# Fitting a nanobody to the helices of an Hpt domain

How does a binder cover an oily surface while accommodating the charges around it? That was the problem posed by this Hpt domain-containing protein from Kordiimonas, whose helices present methionine, valine, leucine and phenylalanine beside acidic and basic residues. Nothing was measured: all structures and effects described here came from computational prediction.

The target sequence: MGDTYPVFDESVFERMKSDVGDDVALMLLGSLQGEIGKGAVALRQHFIAQDYHMLENQAHALKSAVRSFGAMKLGEACLELEMAGKENRSWSELEQLLNDFESVSDETLSALKQ

The starting nanobody: QVQLVESGGGLVQAGASLRLSCAASGSISSGGIGAYGWYRQAPGKQRELVAAIRYKTDNTNYADSVKGRFTISRDRAKNMVYLQMNSLKPEDTAVYYCNFIQPADDSFENSWGQGTQVTVSS

The predicted pose of the binder on its target:
Amino acid sequence: MGDTYPVFDESVFERMKSDVGDDVALMLLGSLQGEIGKGAVALRQHFIAQDYHMLENQAHALKSAVRSFGAMKLGEACLELEMAGKENRSWSELEQLLNDFESVSDETLSALKQ
Amino acid sequence: QVQLVESGGGLVQAGASLRLSCAASGSISSGGIGAYGWYRQAPGKQRELVAAIRYKTDNTNYADSVKGRFTISRDRAKNMVYLQMNSLKPEDTAVYYCNFIQPADDSFENSWGQGTQVTVSS
């Protein structure tokens, strides 16, 4: 594990392009952008509902998806939320992690549109 | 892991139609990020995308050379993927492969069938 996480590790995405071609890789990247948006909404909803289990599961799923494309900074934010949910940490701490996640999500979506 | 079996290839005259089928089985993520694809490879050429369809949304993508002639579709209940090929040309002659790609454990699971031969005579 590195000490810093890139917003978008392009070498990961370049490998996907070599495997399935540019058009399919870009199509899946568009799907990822949609899933980041939906996942962020769902995480906020689970936080409001104070549902640790649903928050943990949503964060886990999003973590795997974003890492697969090389969005490692957002993956780390997802991991922090996943662990905080699993460990039933305070909702004050979860709100801080969720605010940080939402900021990184916006940064990531901007980087993916390049 | 996903297993894919293609069928429906054969020898046809130019202008004819064929429908390729791909039976999919195994573990498919419900995360909404995945796609089926039909690729083809002619002798001495690189494998190229023909058509793709997103697993969750059914959004499609086609190679320019097949637009308007080929249609990718699915039967979700049967886990089948189809390629309807109309107005076939000799340059469509190739081995056609079914593909599925999905996120898996910080990487991708990229599954290929063994292929089915399509030969179009003039």
């Amino acid at each position: 594990m590195g000490d810093t996480y890139p917003v978008f590790d392009e070498s990961v995405f370049e490998r996907m392009k070599s495997d399935v071609g540019d058009d399919v890789a870009l199509m899946l990247l568009g799907s990822l952008q949609g899933e980041i948006g939906k996942g962020a909404v769902a995480l906020r909803q689970h936080f409001i509902a104070q549902d640790y289990h649903m928050l943990e599961n949503q964060a886990h799923a999003l973590k795997s998806a974003v890492r697969s494309f090389g969005a490692m900074k957002l993956g780390e934010a997802c991991l922090e939320l996943e662990m905080a949910g699993k460990e039933n940490r305070s909702w004050s701490e979860l709100e801080q992690l969720l605010n940080d996640f939402e900021s990184v999500s916006d940064e990531t979506l901007s980087a993916l549109k390049q | 892991q996903v297993q894919l079996v293609e069928s429906g290839g054969g020898l046809v005259q130019a202008g004819a139609s064929l429908r390729l089928s791909c039976a999919a089985s195994g573990s498919i993520s419900s995360g909404g990020i995945g796609a089926y694809g039909w690729y083809r490879q002619a002798p001495g050429k690189q494998r190229e995308l023909v058509a793709a369809i997103r697993y969750k949304t059914d959004n499609t993508n086609y190679a320019d050379s097949v637009k308007g002639r080929f249609t990718i579709s699915r039967d979700r209940a049967k886990n089948m993927v189809y390629l309807q090929m109309n107005s076939l040309k000799p340059e469509d002659t190739a081995v056609y492969y079914c593909n599925f790609i999905q996120p898996a454990d910080d990487s991708f699971e990229n599954s290929w069938g063994q292929g089915t031969q399509v030969t179009v005579s003039s």

Numbering runs sequentially along each chain, without an antibody scheme. At the start, binder I33 in CDR1 lay against target L32, E35 and F69, while framework Y39 and L49 met target V20 and V24, respectively. CDR2 reached target M27 and S31, and CDR3 stretched from target M16 to R67. Every change below was made in the binder.

## G31Y, A35M and S107H

The first candidate, with G31Y, A35M and S107H, was a poorer predicted binder than the start. In CDR1, Y31 reached target E35, A61 and L62, and M35 met target V24 and M27. However, H107 in CDR3 lost serine's backbone hydrogen bond to target S68, and binder R54 left target M27. Added bulk may have disturbed the existing fit.

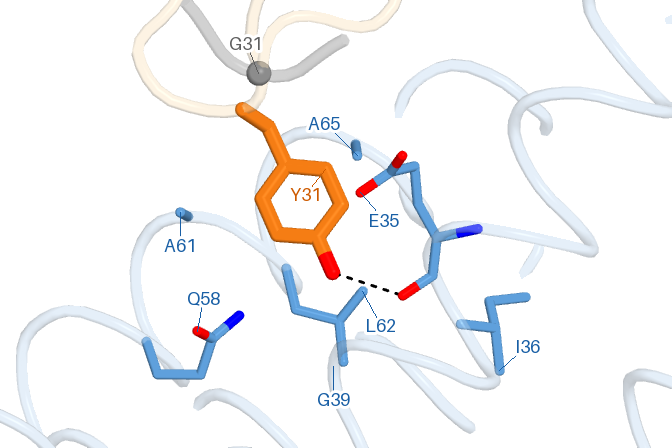
G31Y near target E35, A61 and L62, with the old side chain gray, the new one orange and target residues blue. Dashes in these pictures mark polar contacts in a single prediction; only those that persist from model to model count as bonds in the text.

## G32P and N110S

With G32P and N110S, predicted binding was improved. P32 gave CDR1 a contact with target E35 and may have stiffened the loop. In CDR3, N110 had only skimmed target D19, whereas S110 hydrogen-bonded to it, as did binder W112. Binder I33 also reached target L28. Both changes were carried forward.

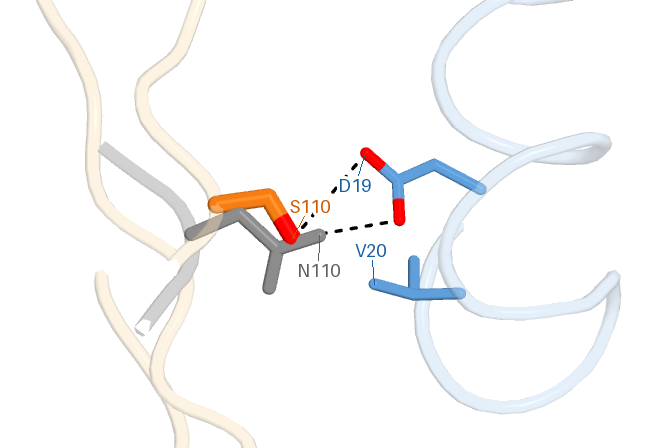
N110S beside target D19 and V20.

## I101V and F108L

The calculation disfavored I101V with F108L, relative to the best design so far. Both shortened hydrophobic side chains in CDR3. V101 kept target V20 and L28 but lost M16, while L108 kept M16 but lost R15 and D19. Trimming both together may have left this patch too loosely covered.

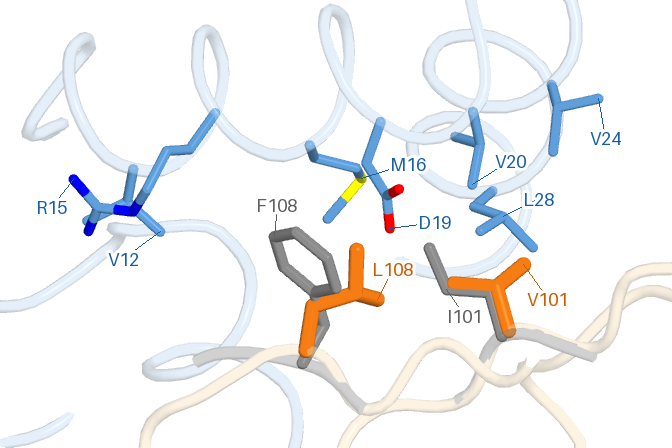
I101V and F108L near target R15, M16, D19, V20 and L28.

## I101S, D106E and S107Y

Together, I101S, D106E and S107Y were expected to hurt. E106 preserved the salt bridge to target R67, and Y107, like the serine before it, only brushed target S68. The likelier cost was S101, a small polar residue that largely gave up isoleucine's contacts with target M16, V20 and L28.

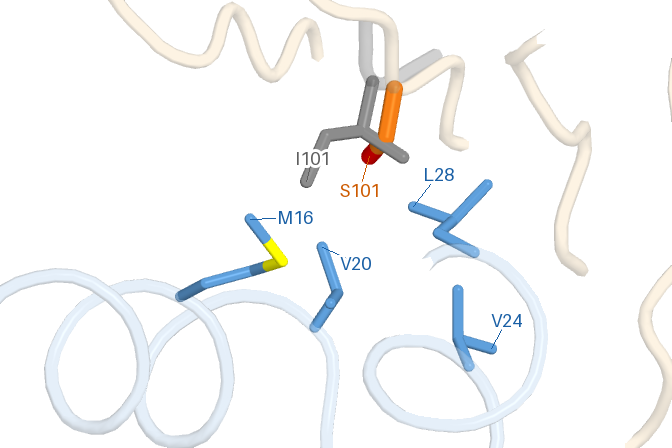
I101S facing target M16, V20 and L28.

## P32N and N99T

Predicted binding fell sharply with P32N and N99T. N32 lost proline's contact with target E35, and T99 in CDR3 lost a faint one with target V20. Further away, binder I101 left target M16 and binder W112 lost its bond to target D19. These wider losses suggested a role in holding the loops in shape.

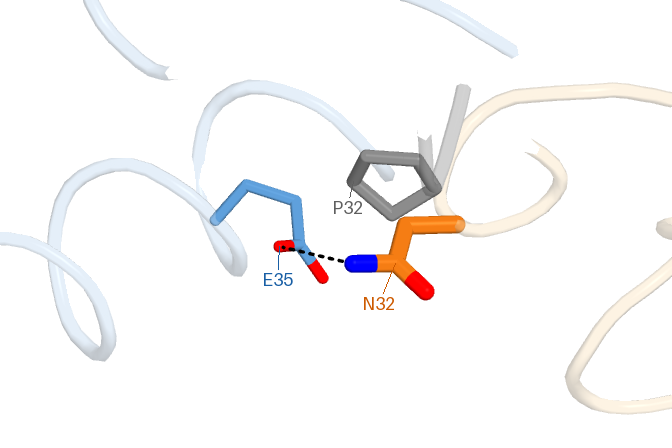
P32N beside target E35.

## R54F, P103A and F108L

R54F, P103A and F108L gave a better predicted binder. In CDR2, F54 gave up arginine's hydrogen bond to target S31 and lay against target M27 and L28, suitable company for a nonpolar ring. In CDR3, A103 eased away from target S68, binder S107 regained its backbone bond there, and L108 contacted target M16 and F69.

F108L had also appeared in a disfavored candidate, so its effect could not be read apart from its companions. All three changes were kept.

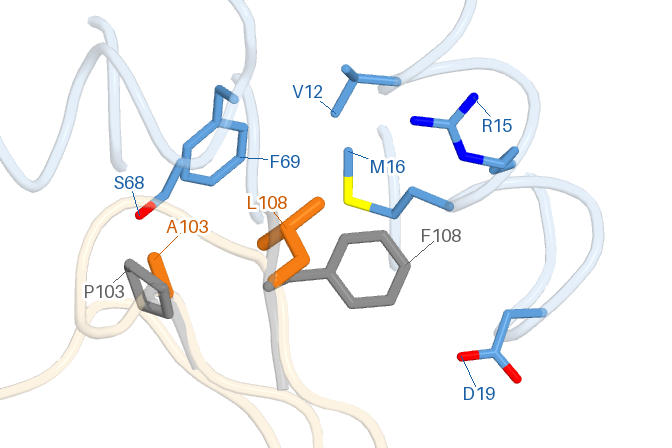
F108L and P103A near target M16, S68 and F69.

## F54L and S110N

F54L with S110N left predicted binding about unchanged. L54 kept target M27 but lost L28, and the hydrogen bonds from binder positions 110 and 112 to target D19 disappeared. Apparently neither the ring nor those bonds were indispensable here. The best design so far retained F54 and S110.

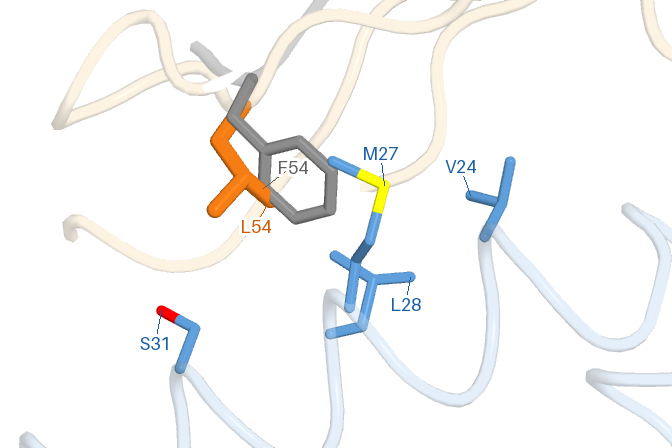
F54L near target M27 and L28.

## G34P, K56Q, N61L and S107A

The candidate carrying G34P, K56Q, N61L and S107A was strongly disfavored by the calculation. In CDR2, L61 extended its contact from target M27 to D23 and V24, but Q56 lost the salt bridge lysine had by then formed with target E35. A107 kept the backbone bond to target S68. P34 lost glycine's light touch on target L28, and neighboring binder I33 left target S31, so proline may have distorted CDR1.

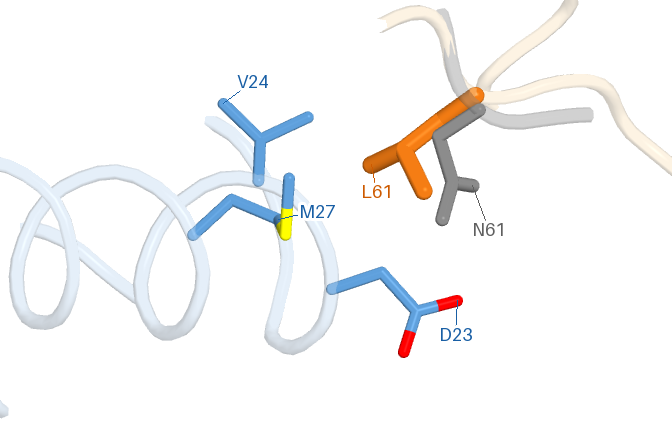
N61L beside target D23, V24 and M27.

## A35L and D106E

Predicted binding was reduced by A35L and D106E. L35 pressed against target M27 and L28, where alanine had made little contact. E106 kept the salt bridge to target R67, added one to K63 and made a backbone hydrogen bond to S64. These richer contacts did not explain the decline, although leucine may have crowded CDR1.

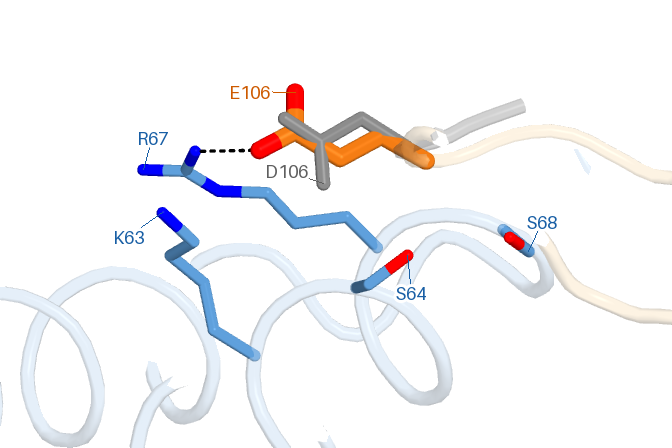
D106E among target K63, S64, R67 and S68.

## K56H and A103H

K56H and A103H produced a poorer predicted binder. H56 lost the salt bridge to target E35. H103 hydrogen-bonded to target S64 and rested against A65 and S68, while the backbone bond to S68 passed from binder S107 to D106. Either the lost charge pair or the shifted CDR3 could have been responsible.

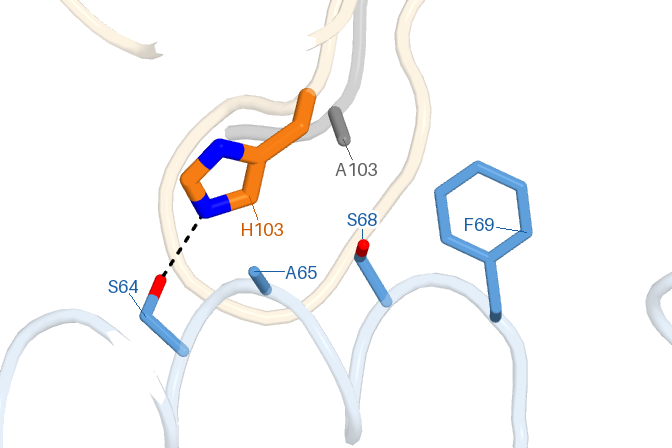
A103H near target S64, A65 and S68.

## G34M, F54W, D105E and L108V

G34M, F54W, D105E and L108V were expected to hurt badly. No reliable arrangement of the complex emerged, so new contacts could not be read. Previously, G34 and F54 had bordered target L28, D105 had grazed target S64, and L108 had touched target M16 and F69. Crowding near L28 and a shortened side chain at 108 were both plausible causes.

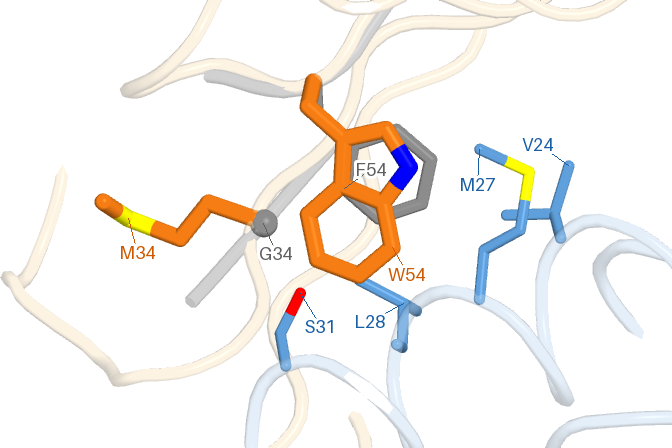
F54W and G34M laid onto the earlier design's pose, near target M27 and L28.

## F54M, Y55R, D58G and S107E

The calculation favored F54M, Y55R, D58G and S107E, and all were carried forward. M54 touched target M27 and L28, as phenylalanine had. E107 kept the bond to target S68 through its backbone, and CDR2 positions 55 and 58 had no lasting target contact before or after. The contacts therefore left the gain unexplained; loop shape or longer-range electrostatics may have contributed.

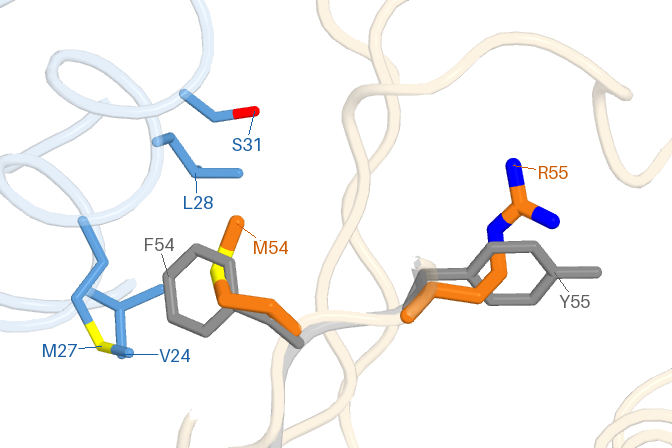
F54M and Y55R, with target V24, M27, L28 and S31.

## G34K and L108A

With G34K and L108A, predicted binding was greatly reduced, and the complex could not be modelled with confidence. Lysine put a long, charged chain where glycine had bordered target L28, and alanine was probably too short to replace leucine against target M16 and F69. Again these positions changed together, so their effects could not be separated.

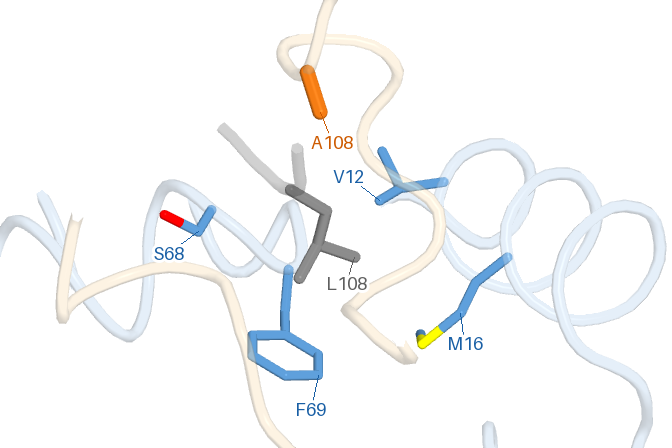
L108A laid onto the earlier design's pose, near target M16 and F69.

## N59V and D106E

N59V and D106E made no clear difference to predicted binding and were not kept. V59 in CDR2 only grazed target M27, as asparagine had. E106 preserved the salt bridge to target R67 and the backbone bond to S64. Either acid seemed acceptable, which cast suspicion on the changes that had accompanied D106E earlier.

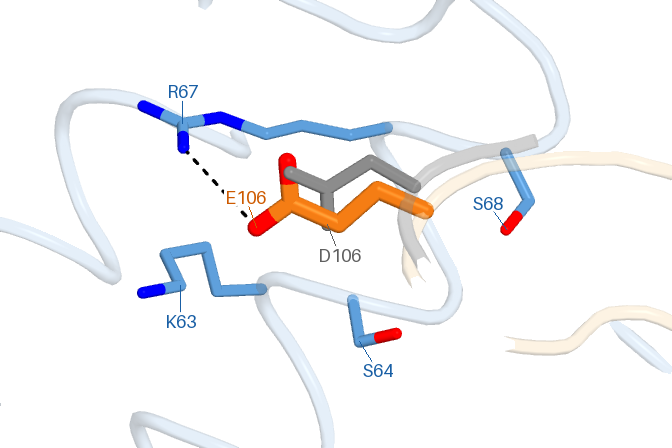
D106E beside target S64 and R67.

## N99G and I101D

N99G with I101D made a much poorer predicted binder. G99 lost its slight contact with target V20, while D101 stayed against V20 but left L28. Binder Y39, L108 and S110 also lost contacts with target V20, F69 and D19, respectively. A carboxylate is costly to bury among hydrocarbons, and glycine may have loosened CDR3.

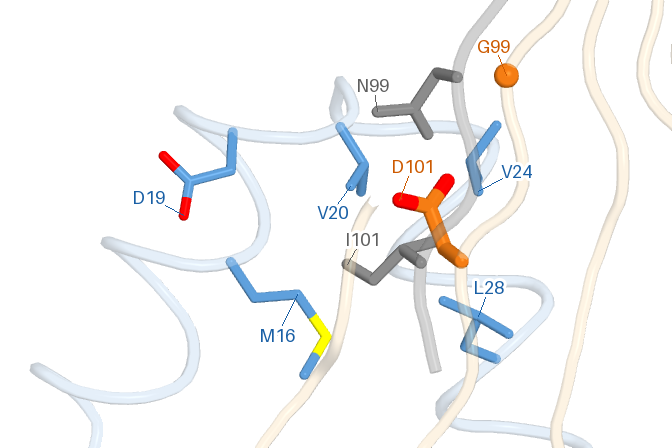
I101D and N99G near target D19, V20 and L28.

## A35F, N59G and D106Y

The calculation heavily disfavored A35F, N59G and D106Y. F35 spread across target V24, M27 and L28, while G59 lost a faint contact with M27. Y106 lay against target R67 and M72 but could not supply the salt bridge. Binder E107 and S110 also lost their bonds to target S68 and D19. New surface contact apparently did not compensate for the lost polar interactions.

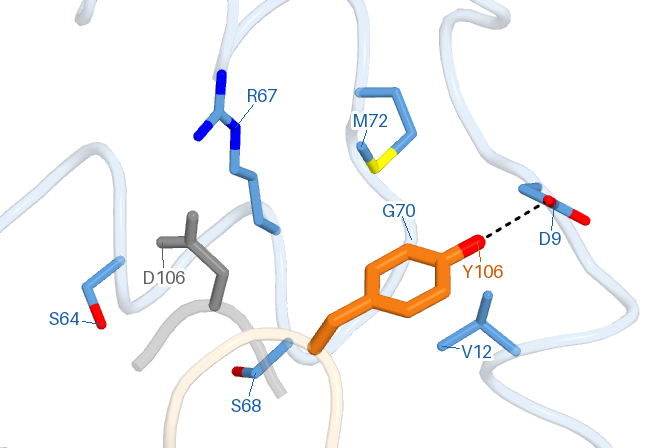
D106Y near target R67 and M72.

## What this target wants from a binder

The best design overall carried G32P, R54M, Y55R, D58G, P103A, S107E, F108L and N110S. It was a far better predicted binder than the start, with a confidently modelled interface.

Its sequence: QVQLVESGGGLVQAGASLRLSCAASGSISSGPIGAYGWYRQAPGKQRELVAAIMRKTGNTNYADSVKGRFTISRDRAKNMVYLQMNSLKPEDTAVYYCNFIQAADDELESSWGQGTQVTVSS

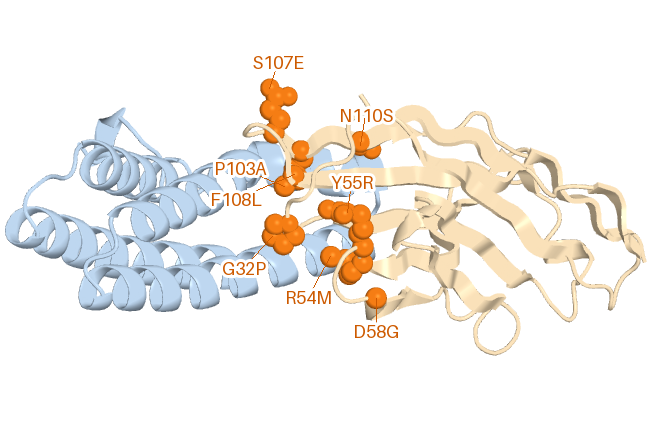
The final complex, with the target pale blue, the binder pale orange and side chains that differ from the start as orange spheres.

Because changes came in groups, the preferences at single positions remained inferences. The predictions favored hydrophobic cover at the center: binder I101 against target V20 and L28, L108 against M16 and F69, and methionine or phenylalanine at 54 against M27 and L28. Binder P32 and I33 covered the region around target E35, supported elsewhere by framework Y39 and L49 on target V20 and V24.

At the rim, they favored an acid at binder 106 facing target R67. Binder 107 could bond to target S68 through its backbone with several different side chains, while the bonds from binder S110 and W112 to target D19 appeared optional.

The calculation disfavored every candidate that replaced binder G34 or N99, enlarged A35, made 101 smaller or polar, or shrank 108 below leucine. Extra contact alone was a poor guide: the predictions favored small residues at 34 and 35, with hydrophobic bulk at 54, 101 and 108.